Scientist: The target is a ribosomal protein eL8/eL30/eS12/Gadd45 domain-containing protein from Clostridia: MEIKNNTRLYGMLGFAMRAGRVIIGTEIVCSSMSRRGKDSPKLVLVSFTASAGTKKKVLTKSEFYHIDCIVIDIDSGELGRLLGKTYAPTVIAITDERFADEIKRAIGSDNQGGDQ

The starting antibody Fv, numbered sequentially along each chain, is: VH: DVQLQESGPSLVKPSQTLSLTCSVTGDSISDDFWSWIRKFPGNRLEYMGYVEPTGDTYYNPSLKSRISITRDTSKNQYYLDLNSVTTEDTATYYCANLWLDYWGQGTLVTVSA VL: DIVLTQSPATLSVTPGNSVSLSCRASQSVIDDLHWYQQKSHESPRLLIKYATTLESGIPSRFSGSGSGTDFTLSINSVETEDFGMYFCQQSSYFLPTFGGGTKLEIK

A model of the two together, with the target as the first chain:
């Protein structure tokens, strides 16, 4: 899926990181999905470079917990650099509803529901 | 509900420091980004800068050498200091959140000898 | 910086008539363009977000259109409470920038 506004997306991810509203890592994200309240995932992002098994696991679990999950057109290396990490995470979660909404708009998922 | 209120002097002499306080109620300032904006007499709005949850700041490059934004999380307040003011700094000053959907009422500061 | 140019600078209208206010961006902001109203001695009030989305609590006589570089705020059947300043603001790029404003005044 082509990202609608890369500049805005990268800015919002940066703001969410500095606000402490990002969970990083497949296992940590998956284990956090059963949490409630302010610290629960509101949006899960999966790098397109994640393995098919990781994508299926995360998408299936997100659907079970009713958490929006998007496979984004950002490789895990770039995702790590955006988040200030020396490693390449494939899965992150946004724990703040306002940041999650802004990120979905920047990706285009909020406005375009299945645009071909 | 988040509410913001500016306070400080309405008159400042040239070359002095303009100092304003924003008092925030309804949420803690420690976990969010908080902004200062000003509106000049000709209705031009200028974004001045923000303070982030870490306490680090970003400043409009046009103000970088003169501006300081600080906070006191125990008082739930954040502050604007603008050094070496001139009559061109006469404006209504607003505090606001990152998203610019919560604004204070604004306080007019006149810089005059 | 992204420059937002609003026109006209002043718009005189008889209550009951409809008006359109223009905001033009120096480069594309896609749909990250927002409209504010500011009445005398008040803070800015968000009217329209993301070019077309009416903010909760804003009368339906307000609407927004446009994308890219050209944006319009429309007020259908202006009421006396609508007089004041109108600003556009972009959020595609940091630093946030504002238009110079359009003053809506009674004819």
């Amino acid at each position: 899926m082509e990202i609608k506004n890369n500049t805005r997306l990268y800015g919002m991810l940066g703001f969410a990181m500095r606000a402490g509203r990002v969970i990083i890592g497949t296992e940590i994200v998956c284990s956090s999905m059963s949490r409630r309240g302010k610290d629960s995932p509101k949006l899960v992002l999966v790098s397109f470079t994640a393995s098919a098994g990781t994508k299926k696991k995360v998408l299936t679990k997100s659907e079970f917990y009713h958490i929006d999950c998007i496979v984004i057109d950002i490789d895990s290396g770039e995702l790590g650099r955006l988040l200030g990490k020396t490693y390449a995470p494939t899965v992150i979660a946004i724990t703040d509803e306002r940041f999650a909404d802004e990120i979905k708009r920047a990706i285009g998922s909020d406005n375009q529901g299945g645009d071909q | 509900d988040v509410q913001l209120q500016e306070s400080g002097p309405s008159l400042v002499k040239p070359s002095q420091t303009l100092s304003l306080t924003c008092s925030v109620t309804g949420d803690s300032i420690s976990d969010d980004f908080w902004s200062w904006i000003r509106k000049f007499p000709g209705n031009r709005l200028e974004y001045m800068g923000y303070v982030e949850p870490t306490g680090d700041t970003y400043y409009n490059p046009s103000l970088k050498s003169r501006i300081s934004i600080t906070r006191d999380t125990s008082k739930n307040q954040y502050y604007l200091d603008l050094n070496s003011v001139t009559t061109e700094d006469t404006a209504t000053y607003y505090c606001a959140n990152l998203w610019l959907d919560y604004w204070g009422q604004g306080t007019l500061v006149t810089v005059s000898a | 910086d992204i420059v937002l140019t609003q026109s006209p600078a002043t718009l005189s209208v008889t209550p009951g008539n409809s008006v359109s206010l223009s905001c033009r961006a120096s480069q594309s902001v896609i749909d990250d363009l927002h409209w504010y109203q500011q009445k005398s001695h008040e803070s800015p009030r968000l009217l329209i977000k993301y070019a077309t989305t009416l903010e909760s609590g804003i009368p339906s006589r307000f609407s927004g259109s446009g994308s890219g570089t050209d944006f319009t705020l429309s007020i259908n059947s202006v009421e006396t409470e609508d007089f004041g300043m109108y600003f556009c603001q972009q959020s595609s790029y940091f630093l946030p920038t504002f238009g110079g404003g359009t003053k809506l005044e009674i004819k």

Colleague: All structures and binding effects here are computed predictions, not laboratory measurements.

Scientist: What happens with heavy L98→F and light I30→Y? The leucine rests against target F15 and F99, the isoleucine against target K4 and N5.

Colleague: The modelled interface improves, making this variant the running best. Heavy F98 meets target M12 and F15, light Y30 keeps both neighbours, and light F94 leaves target F15. Larger rings may fill the space better, though neither mutation can take sole credit.

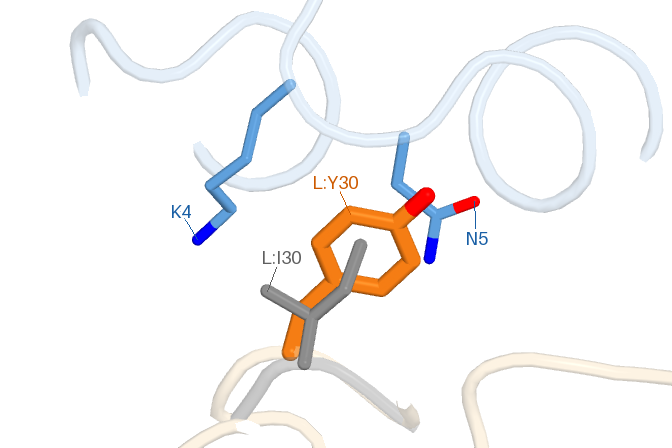
Light I30→Y beside target K4 and N5, with the old side chain gray, the new orange and target residues blue. Only one of the repeated predictions is pictured each time, with dashes for its possible hydrogen bonds; some don't hold up in repeat predictions, and the text doesn't count them.

Scientist: What about heavy E52→L with heavy F98→L? The glutamate forms a salt bridge with target R18, and the ring touches target M12 and F15.

Colleague: The modelled interface deteriorates sharply. The pose shifts, with heavy L52 against target F15, R18 and A19, while heavy L98 and W99 both lack contact with target M12. The new nonpolar contacts apparently cannot offset the losses.

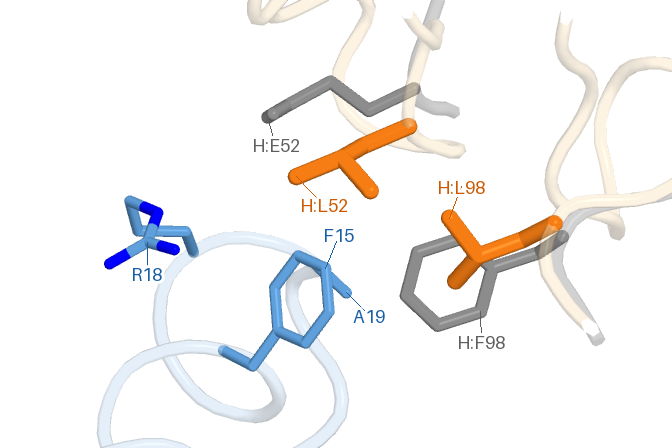
Heavy E52→L and F98→L near target F15, R18 and A19, with the old binder overlaid on the new pose.

Scientist: Suppose heavy F98→L comes with heavy D32→G, whose aspartate has no consistent target partner?

Colleague: That is predicted to be harmful. Heavy L98 keeps target F15 but trades M12 for F99, and heavy G32 finds no lasting partner. Either the missing ring or a more flexible loop could be responsible.

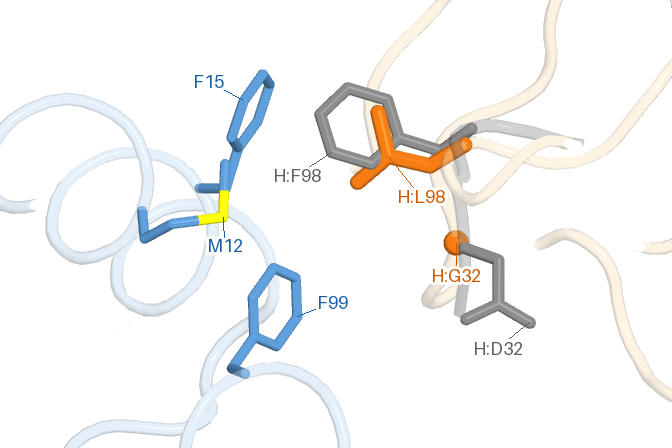
Heavy F98→L and D32→G with target M12, F15 and F99.

Scientist: And heavy E52→L with heavy P53→S? The glutamate pairs with target R18, and the proline lies against target A19.

Colleague: This pair is predicted to be helpful, and joins heavy F98 and light Y30 in the running best. Heavy L52 contacts target R18 and A19, while heavy S53 hydrogen-bonds to target R21 and the A19 backbone. Heavy D31 gains a salt bridge to target K38, and heavy F33 exchanges target F15 for R21 and F99. Serine offers hydrogen bonds that proline cannot, which may explain why leucine fares better in this pairing.

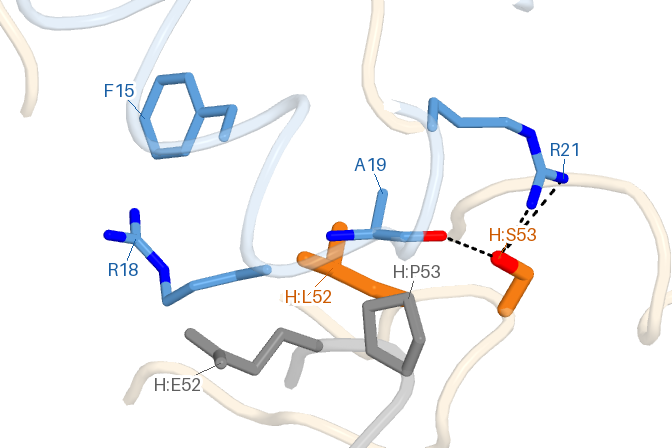
Heavy E52→L and P53→S with target F15, R18, A19 and R21.

Scientist: In CDR-H1, how do heavy D32→G and F33→E fare? Only the ring has steady contacts, with target A19, R21 and F99.

Colleague: The modelled interface deteriorates. Heavy E33 forms a salt bridge with target R21 and keeps F99 but loses A19, while heavy G32 grazes target R21. The charge pair may not repay lost aromatic packing, or glycine may loosen the loop.

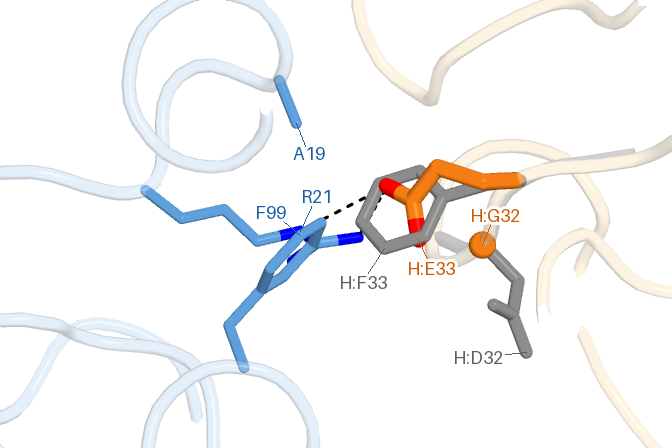
Heavy F33→E and D32→G with target A19, R21 and F99.

Scientist: What about heavy D56→N and light D32→S? The heavy aspartate pairs with target R18, and the light one hydrogen-bonds to target N5.

Colleague: They are predicted to be very harmful. Heavy N56 hydrogen-bonds to the target R18 backbone, light S32 switches to target R8, and heavy W99 loses target M12. Removing two negative charges probably suits this arginine-rich surface poorly.

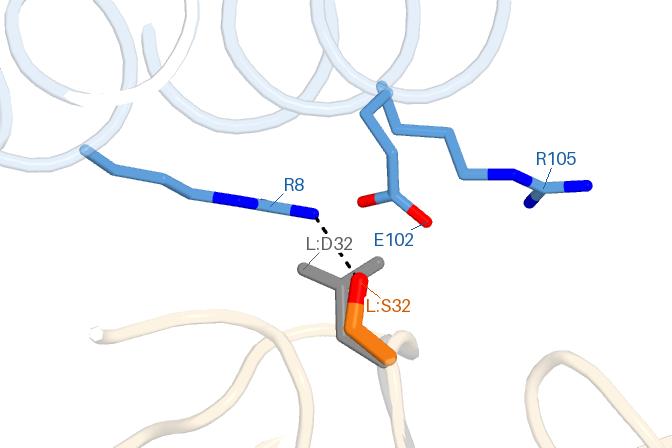
Light D32→S near target R8, E102 and R105, with the old binder overlaid on the new pose.

Scientist: And light D32→N with light Y93→L? The originals hydrogen-bond to target N5 and lean on target T7, respectively.

Colleague: The modelled interface deteriorates. Light N32 and D31 engage target R8, light L93 only brushes target G11, and heavy W99 loses target M12. Reaching that arginine seems a poor exchange for the former contacts.

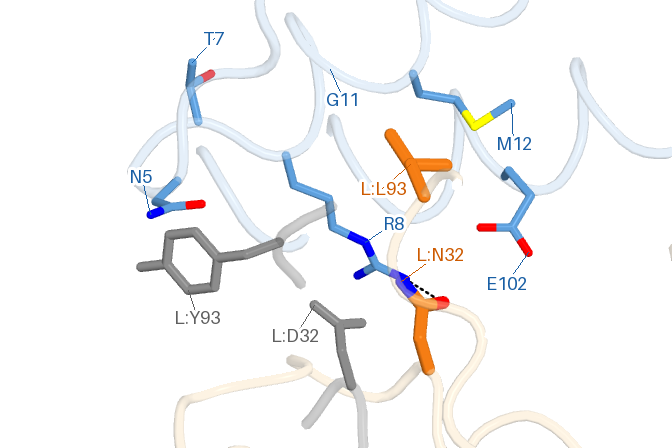
Light D32→N and Y93→L with target N5, T7, R8, G11 and M12.

Scientist: What do heavy D101→N and light D31→E do? The heavy aspartate forms a salt bridge with target R98, the light one with target K4 and R105.

Colleague: They are predicted to do considerable harm. Heavy N101 scarcely reaches target R98, light E31 pairs with target R8 instead, and heavy D31 loses its backbone hydrogen bond to target R21. Both charge and side-chain length probably matter.

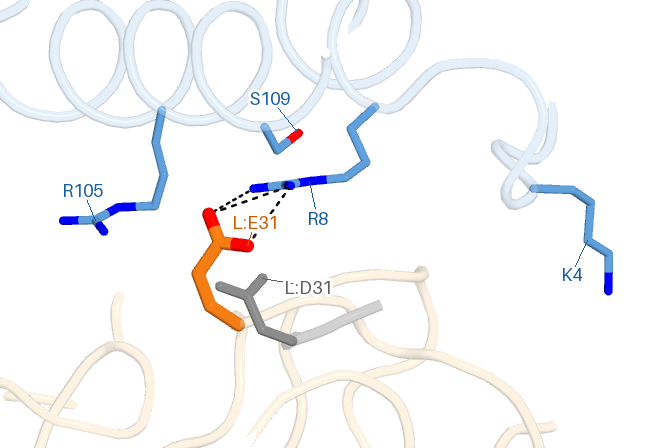
Light D31→E with target K4, R8, R105 and S109.

Scientist: In CDR-H2, what about heavy S53→N and D56→S? The serine hydrogen-bonds to target A19 and R21, and the aspartate pairs with target R18.

Colleague: This variant is predicted to be harmful. Heavy N53 keeps the bond to the target A19 backbone but loses R21, and heavy S56 hardly meets target R18. Those two lost polar links are the likely cost.

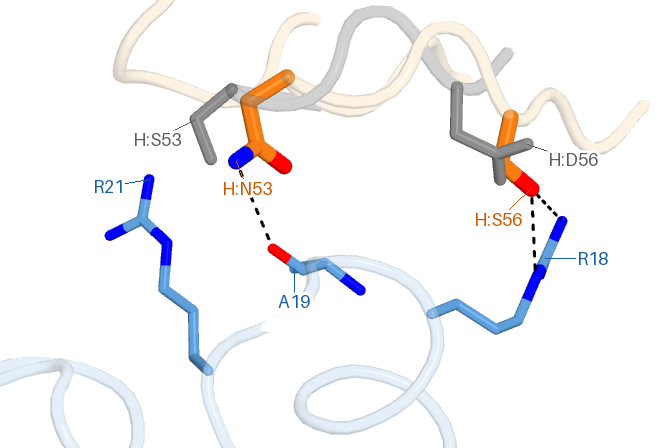
Heavy S53→N and D56→S with target R18, A19 and R21.

Scientist: How about heavy D101→W and light Y50→S? The aspartate pairs with target R98, while the tyrosine hydrogen-bonds to target E102 and lies against R105.

Colleague: The modelled interface deteriorates greatly, and the pose is too uncertain to assign contacts. Replacing an acid with a bulky ring while shrinking the tyrosine plausibly disrupts the fit along that target helix.

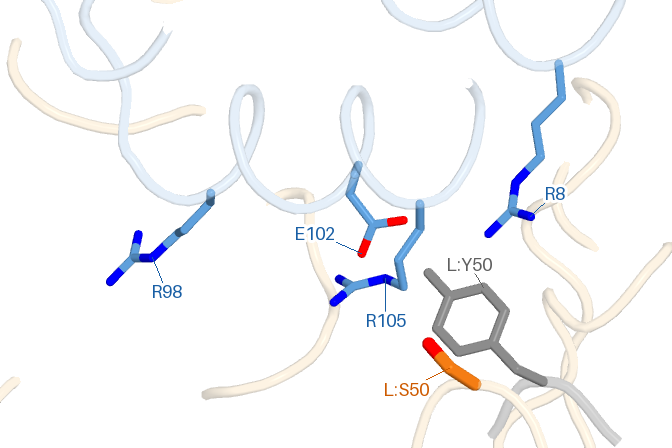
Light Y50→S with target R8, R98, E102 and R105.

Scientist: What follows from heavy S53→P and light Y30→I? The serine bonds to target A19 and R21, and the tyrosine now touches target N5.

Colleague: These reversions are predicted to be very harmful. Light I30 touches target K4 and N5, heavy P53 merely rests against target R21, and heavy D31 and F33 lose their contacts with that arginine. The dismantled hydrogen-bond network is a likely cause, though the light mutation may contribute.

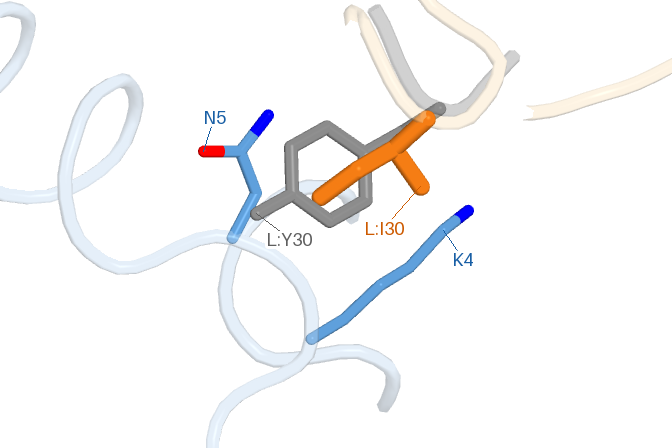
Light Y30→I with target K4 and N5.

Scientist: And light Y50→F with light S92→R? Their hydrogen bonds go to target E102 and N5, respectively.

Colleague: The modelled interface deteriorates markedly. Light F50 still contacts target R105, and light R92 meets target R8 and pairs with D110, but both hydrogen bonds disappear. Extra positive charge may also be unwelcome on this basic surface.

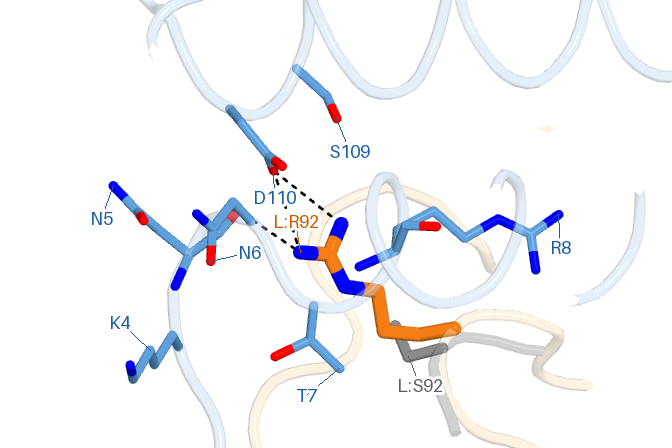
Light S92→R with target N5, R8 and D110 among the surrounding residues.

Scientist: What if light Y30→F accompanies light Y50→F? The former tyrosine touches target N5, the latter target E102 and R105.

Colleague: That is predicted to be harmful. The antibody adopts a different pose, with light F30 on target E27 and C30, and light F50 on target S34 and R35. One or both hydroxyls may help specify the original site.

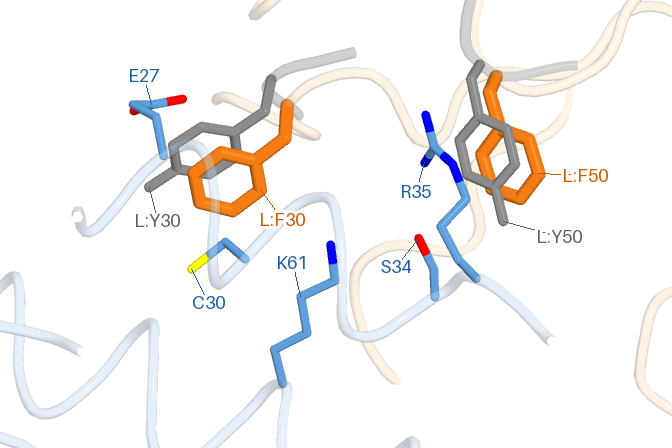
Light Y30→F and Y50→F near target E27, C30, S34 and R35, with the old binder overlaid on the new pose.

Scientist: How do light Y30→S and S92→T fare? Both original residues contact target N5, the serine through a hydrogen bond.

Colleague: They are predicted to be harmless, without clear gain, so the running best stands. Light S30 skims target K4 and N5, and light T92 rests on target T7. Neither original contact seems essential, though the new packing may compensate.

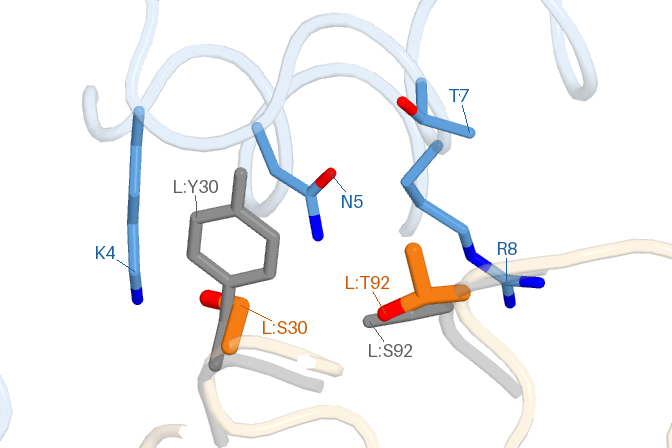
Light Y30→S and S92→T with target K4, N5, T7 and R8.

Scientist: In CDR-H3, what about heavy F98→L and D101→E? The ring now touches target F15, and the acid pairs with target R98.

Colleague: The modelled interface deteriorates severely. Both replacements keep those partners, and heavy L52 gains target F15, so the contacts do not explain the result.

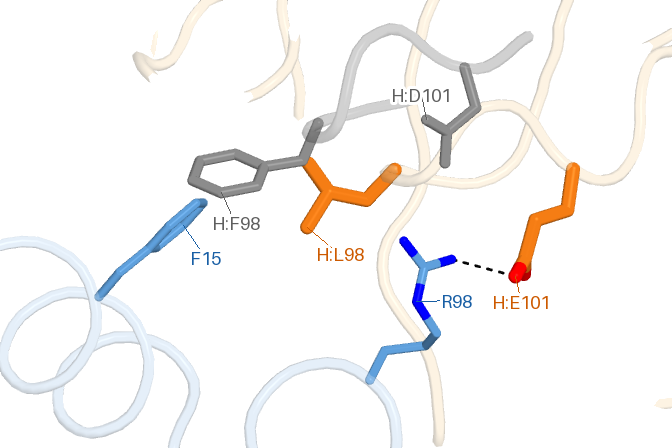
Heavy F98→L and D101→E with target F15 and R98.

Scientist: And light D32→E with light Y93→N, where the originals contact target N5 and T7, respectively?

Colleague: The pair is predicted to be harmful. Light E32 forms a salt bridge with target R8 but sits near target E102, light N93 has no stable partner, and heavy W99 loses target M12. Charge repulsion and lost packing may both contribute.

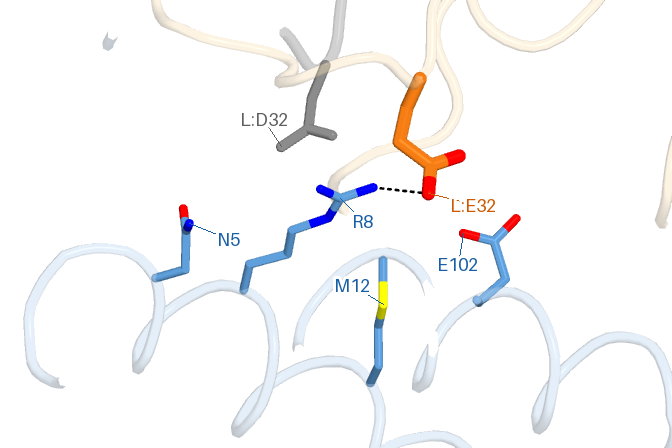
Light D32→E with target N5, R8, M12 and E102.

Scientist: Which design is best overall?

Colleague: The one carrying heavy E52→L, P53→S and L98→F with light I30→Y. Its interface is confidently modelled and greatly improved over the start: VH: DVQLQESGPSLVKPSQTLSLTCSVTGDSISDDFWSWIRKFPGNRLEYMGYVLSTGDTYYNPSLKSRISITRDTSKNQYYLDLNSVTTEDTATYYCANFWLDYWGQGTLVTVSA VL: DIVLTQSPATLSVTPGNSVSLSCRASQSVYDDLHWYQQKSHESPRLLIKYATTLESGIPSRFSGSGSGTDFTLSINSVETEDFGMYFCQQSSYFLPTFGGGTKLEIK

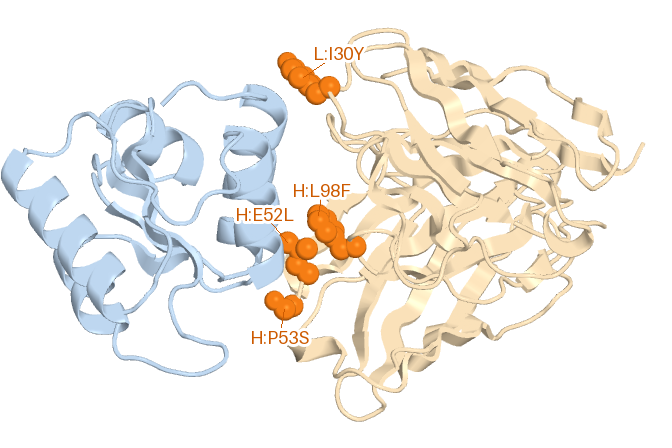
The whole final complex, with the target pale blue, the binder pale orange and mutated side chains as orange spheres.

Scientist: What does this target want from a binder?

Colleague: The predictions favor aromatic heavy F33, F98 and W99 over the target patch of M12, F15, A19 and F99. Beside it, they favor nonpolar heavy L52 together with small, hydrogen-bonding heavy S53. Aspartates suit the surrounding positive charges: heavy D31, D56 and D101 meet target K38, R18 and R98, respectively, and light D31 meets target K4 and R105. Light D32 bonding to target N5, light Y50 bonding to target E102 and light Y93 against target T7 also look worth keeping, while light positions 30 and 92 tolerate small hydroxyl residues together.

The predictions disfavor neutralizing or lengthening the contacting aspartates that were varied, removing the central rings or the light Y50 hydroxyl, and trading established contacts for target R8. Because the mutations come in pairs, each single-position preference remains an inference.